Designing a minibinder for a Phycisphaeraceae bis(5'-nucleosyl)-tetraphosphatase

The binder covers one helix of the target and the loops around it, a surface where many acidic side chains surround a small hydrophobic patch. The target is the asymmetrical bis(5'-nucleosyl)-tetraphosphatase from Phycisphaeraceae, or possibly one domain of it. All structures and outcomes here are predictions from a structural model, plausible but untested by experiment.

Target sequence: MDRDHSCGVIPVFIEPGEPRRYLLVQHNAGHWGFPKGHPERGESSLETAIRELHEETGLTSDRIISDHPFSERYVFRKGSGRVVDKSVTYFIGFMDTLDVAYQDDELQDAQWGDLEATLGRMSFEEGRKLLMEVHAFLDRDASR

Starting binder, 76 residues: MPLTLIEQLMARTVLRKRQQVRANTPHLAPLADRAVEYKERAVAAHEAAGGPSPEAKRYFFQAFDVLREIRRLQRQ

The binder meets the target with its first and third helices. Each round makes one or two replacements in the current lead, the best design so far, and compares the result with it. The starting binder is the first to hold that place.

1. What do L9H and R16Y, both in helix 1, do to the design? Together they are computed to be strongly unfavorable. In the current lead, binder Leu9 rests on target Leu46, Glu47 and Ile50, and binder Arg16 forms a salt bridge with target Glu43. The variant has no reliable docked position. A more polar ring on the hydrophobic patch and the loss of a positive charge could each be responsible.

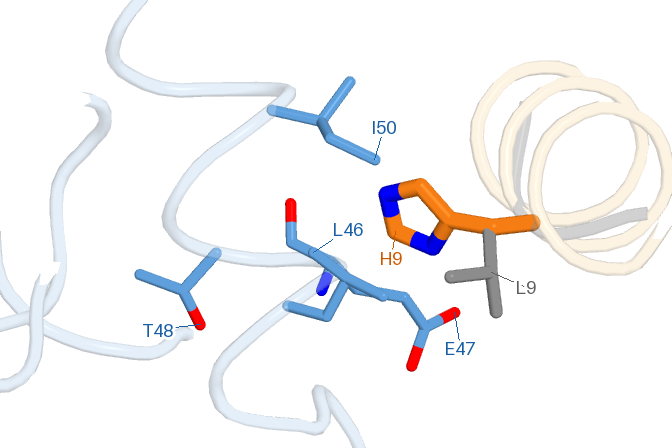
Binder replacement L9H, overlaid on the earlier pose near target Leu46, Glu47 and Ile50, with the old side chain gray, the new one orange and target residues blue. The close-ups each come from a single predicted structure, whose polar contacts are dashed; the text goes by what most predictions agree on, which may be fewer bonds.

2. How does Q20E in helix 1 fare alongside F64V in helix 3? The variant is far inferior by the score. Binder Phe64 lies against target Ile50 and His54, whereas the smaller valine reaches only His54, and binder Leu9 loses Ile50 too. Poorer coverage of the patch is a likely cause. Position 20 makes no lasting contact either way, though its new negative charge may also matter near an acidic target.

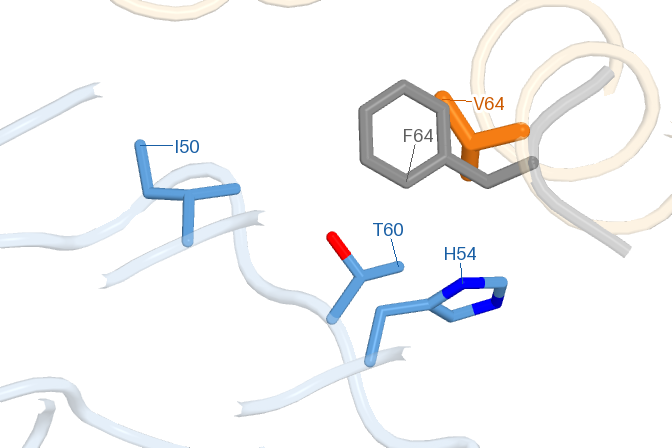
Binder replacement F64V beside target Ile50, His54 and Thr60.

3. What follows from L5M and R16K in helix 1? The pair is predicted to diminish binding sharply. Binder Leu5 only grazes target Leu46 and Ser66, while Arg16 pairs with target Glu43. Lysine keeps the charge but lacks arginine's broad, flat hydrogen-bonding group, which may matter here. The model cannot place this variant with confidence, so contacts do not show which replacement is at fault.

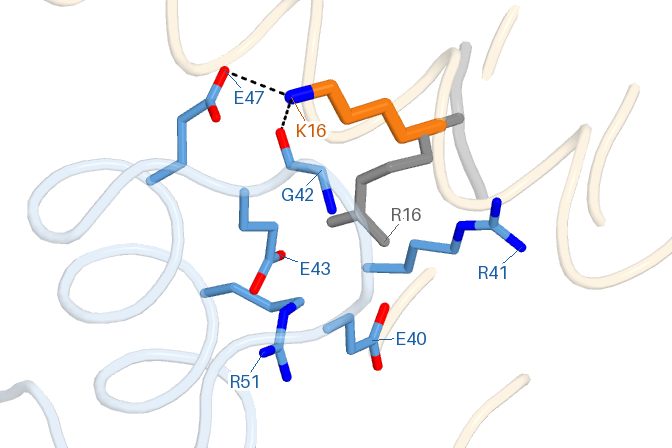
Binder replacement R16K near target Glu40, Glu43 and Glu47.

4. How does the design respond to R12E and Q20Y in helix 1? It is far inferior by the score. Binder Arg12 forms a salt bridge with target Glu47, and Gln20 has no regular partner. The variant yields no trustworthy pose. Turning an attractive pair into two neighboring acids is the natural suspect, although the tyrosine is not tested separately.

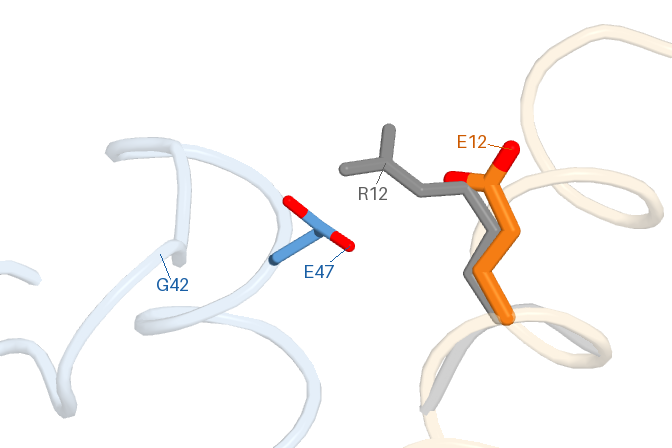
Binder replacement R12E, overlaid on the earlier pose near target Gly42 and Glu47.

5. What happens with R16Y in helix 1 and R75Y in helix 3? The computed effect is very unfavorable. Binder Arg16 pairs with target Glu43, and binder Arg75 with target Asp105 and Glu106. Tyrosine can hydrogen-bond but cannot offset a negative charge, so the loss of these salt bridges probably explains why no convincing complex emerges.

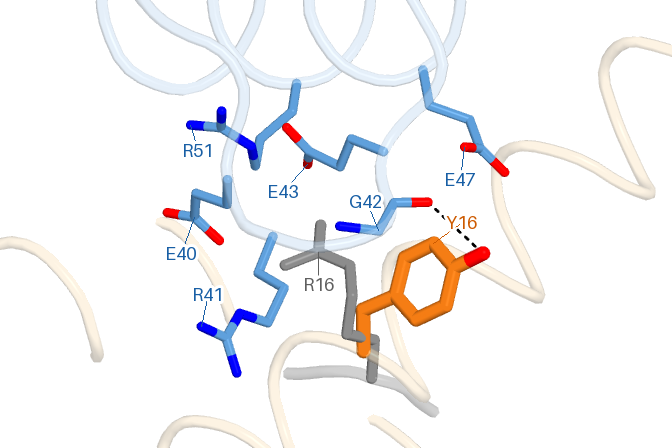
Binder replacement R16Y near target Glu40, Glu43 and Glu47.

6. What does F64T in helix 3 do on its own? This replacement is predicted to diminish binding greatly. Binder Phe64 covers target Ile50 and His54, and with threonine the binder finds no dependable position. A single replacement allows a firmer inference, which agrees with the valine of round 2: this site seems to need a large nonpolar side chain.

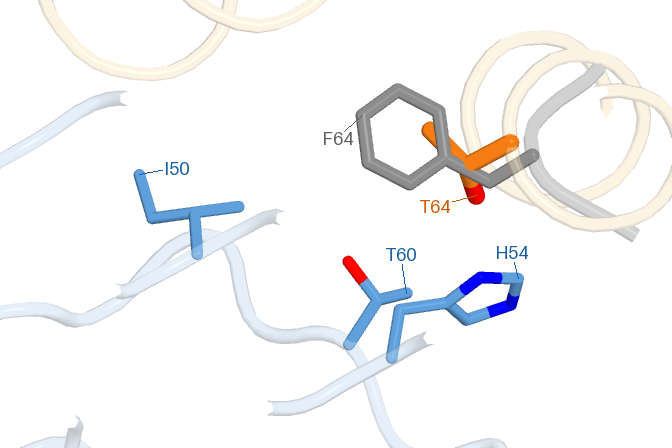
Binder replacement F64T beside target Ile50, His54 and Thr60.

7. What is the effect of E7Q in helix 1? It is predicted to boost binding, and the variant becomes the current lead. Binder Glu7 has no consistent contact, but Gln7 hydrogen-bonds to target Asp62. The amide has nearly the same shape as the acid, so the gain plausibly comes from removing repulsion and supplying a hydrogen-bond donor. Neighboring binder Ile6 also shifts from target Ile50 to Leu46.

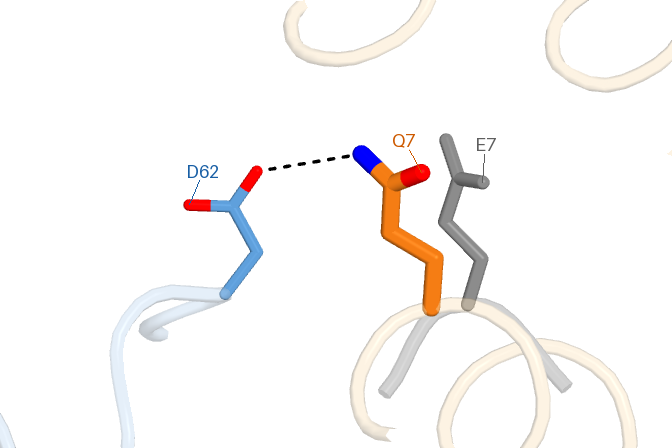
Binder replacement E7Q beside target Asp62.

8. How do F61K and R68W, both in helix 3, compare with the current lead? The variant is far superior by the score, and both replacements are carried forward. Binder Phe61 touches target Thr60 and Ser61, while Lys61 keeps only Thr60. Binder Trp68 lies against target Glu55, giving up the arginine's hydrogen bond to the backbone of target Ala101. Elsewhere, binder Met10 gains target Thr60, and Gln7 stays against Asp62 without its hydrogen bond. These contacts hardly explain so large a gain. Lysine may suit the acidic surroundings, but neither replacement can be credited alone.

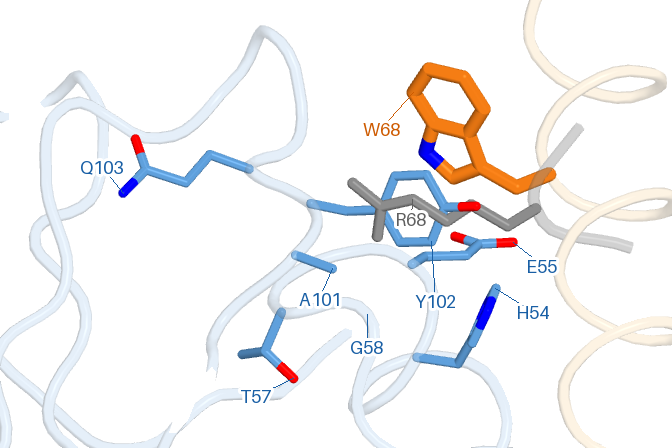
Binder replacement R68W near target His54, Glu55, Ala101 and Gln103.

9. What comes of I6V in helix 1 with R71E in helix 3? The combination is computed to be highly unfavorable. Binder Ile6 touches target Leu46, Ile50, Asp62 and Ile64, and the shorter valine loses Leu46. Binder Arg71 forms a salt bridge with target Glu55, whereas Glu71 puts a like charge near both Glu55 and Glu40. The bridges from binder Arg16 to target Glu43 and from binder Lys17 to target Glu40 also vanish. Repulsion and thinner packing may both contribute.

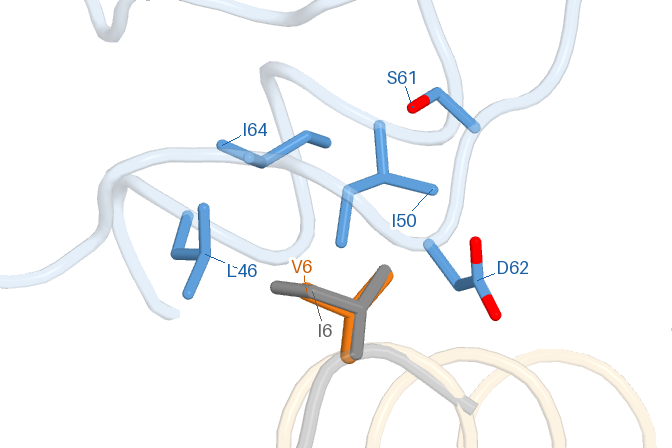
Binder replacement I6V among target Leu46, Ile50, Asp62 and Ile64.

10. Where do Q7K in helix 1 and L67V in helix 3 leave the design? They leave it far inferior by the score. Binder Lys7 adds a salt bridge to target Asp62, which Gln7 merely touches, and Val67 meets target His54, where Leu67 has no stable contact. However, binder Arg16, Lys17 and Lys57 lose their bridges to target Glu43, Glu40 and Asp62, respectively. Lys7 may compete with Lys57, or the valine may disturb the helix. New contacts need not mean a net gain.

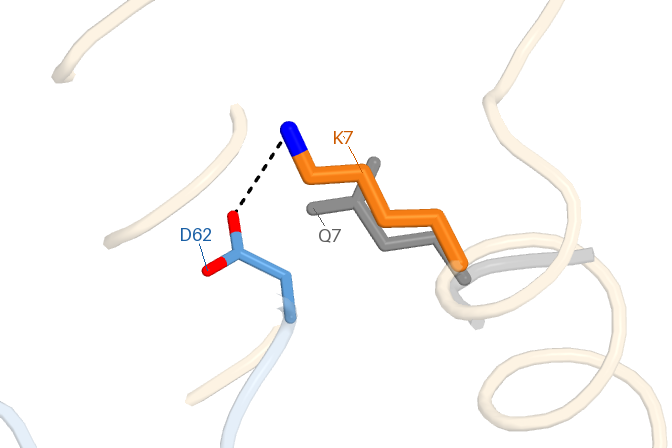
Binder replacement Q7K beside target Asp62.

11. What about K57R and W68R in helix 3? They are predicted to boost binding, and both enter the current lead. Binder Lys57 bridges to target Asp62 and Asp96, while Arg57 pairs with and leans on Asp62, though it sits near the like charge of target Arg63. Binder Trp68 only rests on target Glu55, but the restored Arg68 hydrogen-bonds to the backbone of His54, Glu55 and Ala101 and also touches Gln103. Binder Gln7 regains its hydrogen bond to Asp62. Arginine's several donors seem well matched to backbone carbonyls, although the two replacements are not separated.

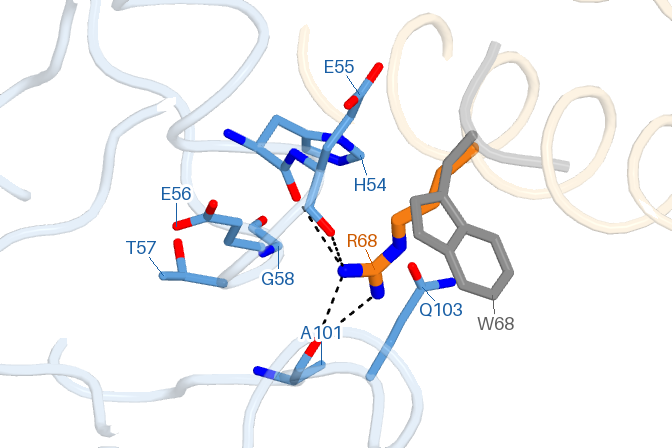
Binder replacement W68R near target His54, Glu55, Ala101 and Gln103.

12. Does K61R in helix 3 make a difference? The score is essentially unchanged, so Lys61 stays. That binder lysine now only brushes target His54, Gly58 and Thr60. Arginine hydrogen-bonds to the backbone of Gly58 and settles against Thr60, yet brings no evident benefit. Either long, positive side chain appears to serve.

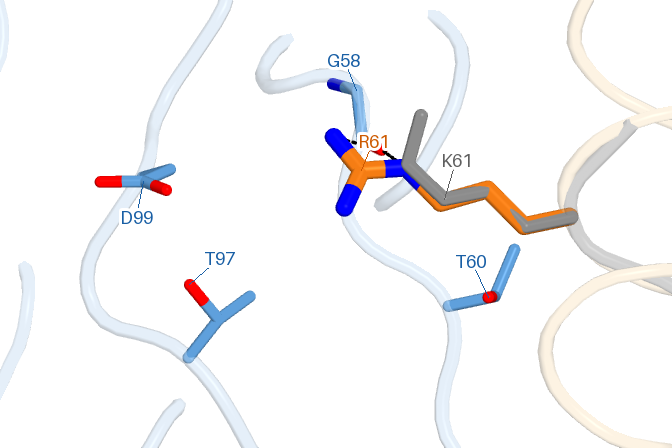
Binder replacement K61R near target Gly58 and Thr60.

13. How does L5Y in helix 1 fare? It is computed to be about neutral and is not kept. Binder Leu5 just skims target Ser66, while tyrosine lies against both Leu46 and Ser66. The extra contact seems to count for little, perhaps because it falls at the rim of the interface.

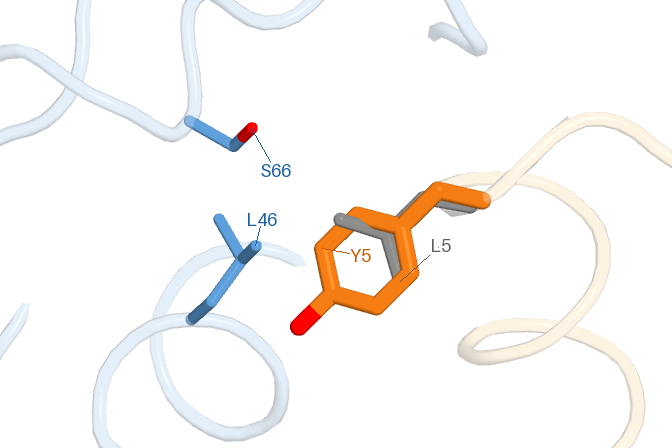
Binder replacement L5Y beside target Leu46 and Ser66.

14. What results from I6E in helix 1 and D65E in helix 3? Predicted binding is much diminished. Binder Glu6 gives up the isoleucine's contacts with target Leu46 and Asp62, touching Arg63 and Ile64 and hydrogen-bonding to the Ile64 backbone. Binder Glu65 keeps the aspartate's hydrogen bond to target His54 and adds some packing. Binder Gln7, Met10 and Arg57 all lose interactions with Asp62. An acid in a largely nonpolar site beside an aspartate is the likelier cause.

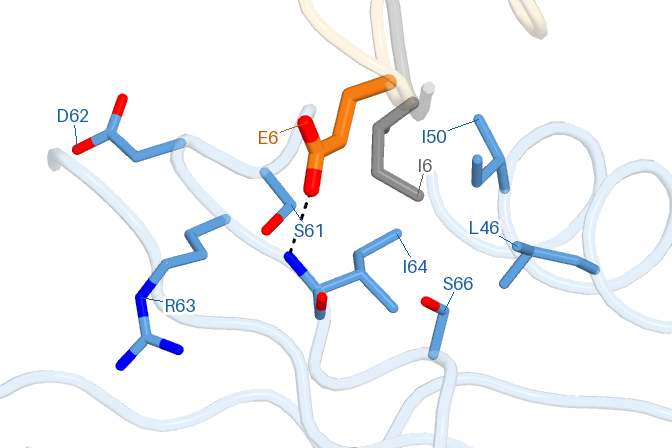
Binder replacement I6E among target Leu46, Asp62, Arg63 and Ile64.

15. What if helix 1 takes both I6G and L9Y? The outcome is computed to be strongly unfavorable. Binder Tyr9 keeps the leucine's partners, target Leu46, Glu47 and Ile50, but Gly6 has no side chain to reach target Leu46 and Ile64. Binder Gln7 loses its hydrogen bond, and Arg16 and Lys17 lose their bridges to target Glu43 and Glu40. Glycine probably leaves a gap and loosens the helix, and the bulkier tyrosine may add to the harm.

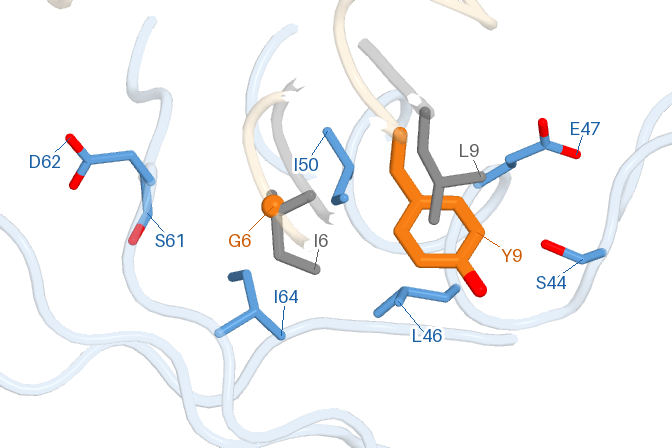
Binder replacements L9Y and I6G near target Leu46, Glu47, Ile50 and Ile64.

16. How do D65T and R68S in helix 3 perform? By the score, the pair is far inferior. Binder Thr65 scarcely reaches target His54, to which Asp65 hydrogen-bonds. Binder Ser68 makes its own hydrogen bond to His54, but loses the arginine's three backbone partners and its packing against target Glu55 and Gln103. Since both arginine and tryptophan appear here in leading designs, reach may matter at position 68, though the threonine could share the blame.

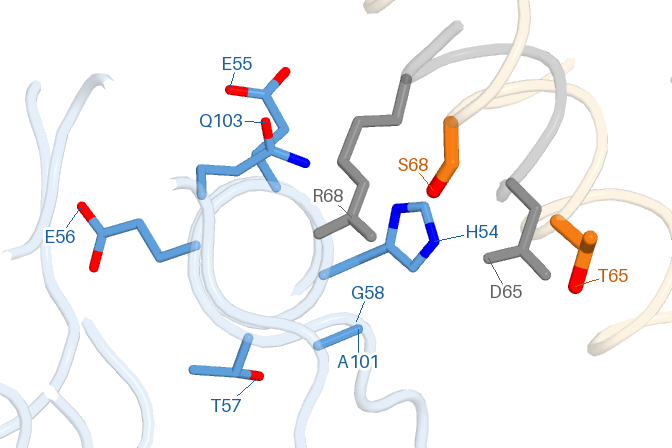
Binder replacements R68S and D65T near target His54, Glu55, Ala101 and Gln103.

17. What does R57H in helix 3 bring? Predicted binding stays about level, and Arg57 is retained. Binder His57 drops the salt bridge to target Asp62 and the close approach to target Arg63. It instead hydrogen-bonds to the side chain and backbone of target Thr60 and touches Ser61. Binder Gln7 and Met10 also lose their interactions with Asp62. Gains and losses apparently balance, suggesting that this position can do without a positive charge.

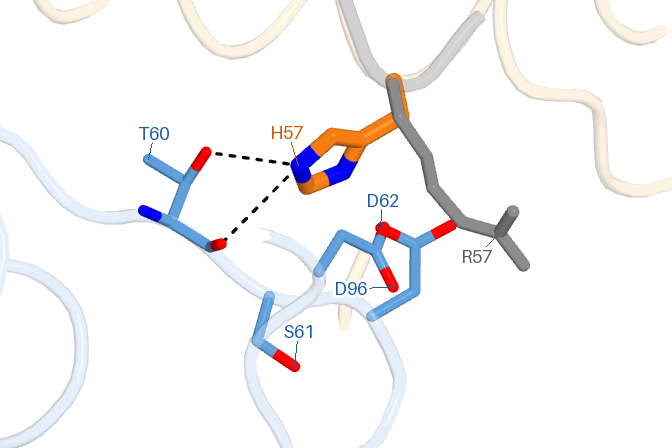
Binder replacement R57H near target Thr60, Ser61 and Asp62.

18. What does L9F in helix 1 do by itself? It is computed to be unfavorable, and Leu9 stays. Binder Phe9 still touches target Leu46 and Glu47 but misses Ile50. Binder Lys17 also loses its bridge to target Glu40, and Arg68 its hydrogen bond to the target His54 backbone. A flat ring seems to fit less well than branched leucine, consistent with the histidine and tyrosine variants.

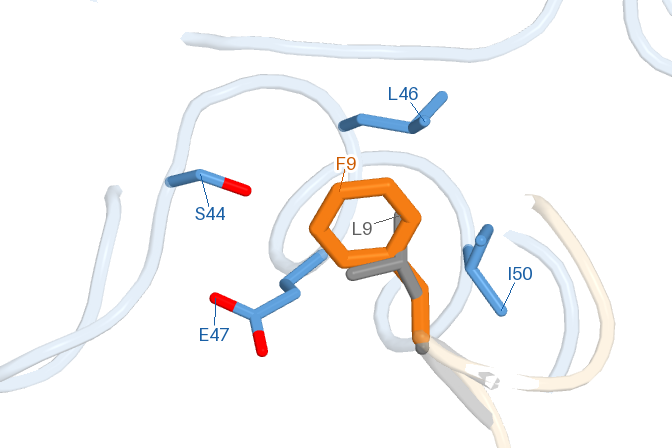
Binder replacement L9F beside target Leu46, Glu47 and Ile50.

The best design overall comes from round 11. It differs from the start by E7Q, K57R and F61K, with position 68 back to arginine. It is far superior to the starting binder by the score, and its interface is predicted with confidence.

Final binder: MPLTLIQQLMARTVLRKRQQVRANTPHLAPLADRAVEYKERAVAAHEAAGGPSPEARRYFKQAFDVLREIRRLQRQ

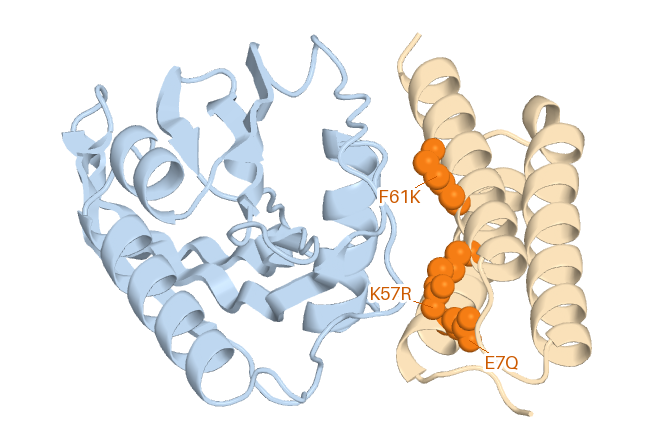
The final complex, with the target pale blue, the binder pale orange and the side chains that differ from the start shown as orange spheres.

For this target, the predictions favor a snug nonpolar core. Binder Ile6, Leu9 and Phe64 together cover target Leu46, Ile50, His54 and Ile64. Single replacements support a large nonpolar side chain at 64 and leucine over phenylalanine at 9, while the case for Ile6 rests on paired replacements.

Around that core, they favor positive charges and hydrogen-bond donors. Binder Arg12, Arg16 and Lys17 meet target Glu47, Glu43 and Glu40, and binder Arg71 and Arg75 meet target Glu55, Asp105 and Glu106. Binder Arg68 reaches the target backbone, Asp65 hydrogen-bonds to target His54, and neutral Gln7 suits target Asp62 better than glutamate does. There is latitude at binder position 5 (leucine or tyrosine), 57 (arginine or histidine) and 61 (lysine or arginine).

The predictions argue against small side chains at binder positions 6, 64 and 68, rings at 9, and acids at 6, 7, 12 and 71. Every variant that replaces Arg16 also fares badly. Much of this evidence comes from paired replacements, so it is firmest at positions 7, 9 and 64.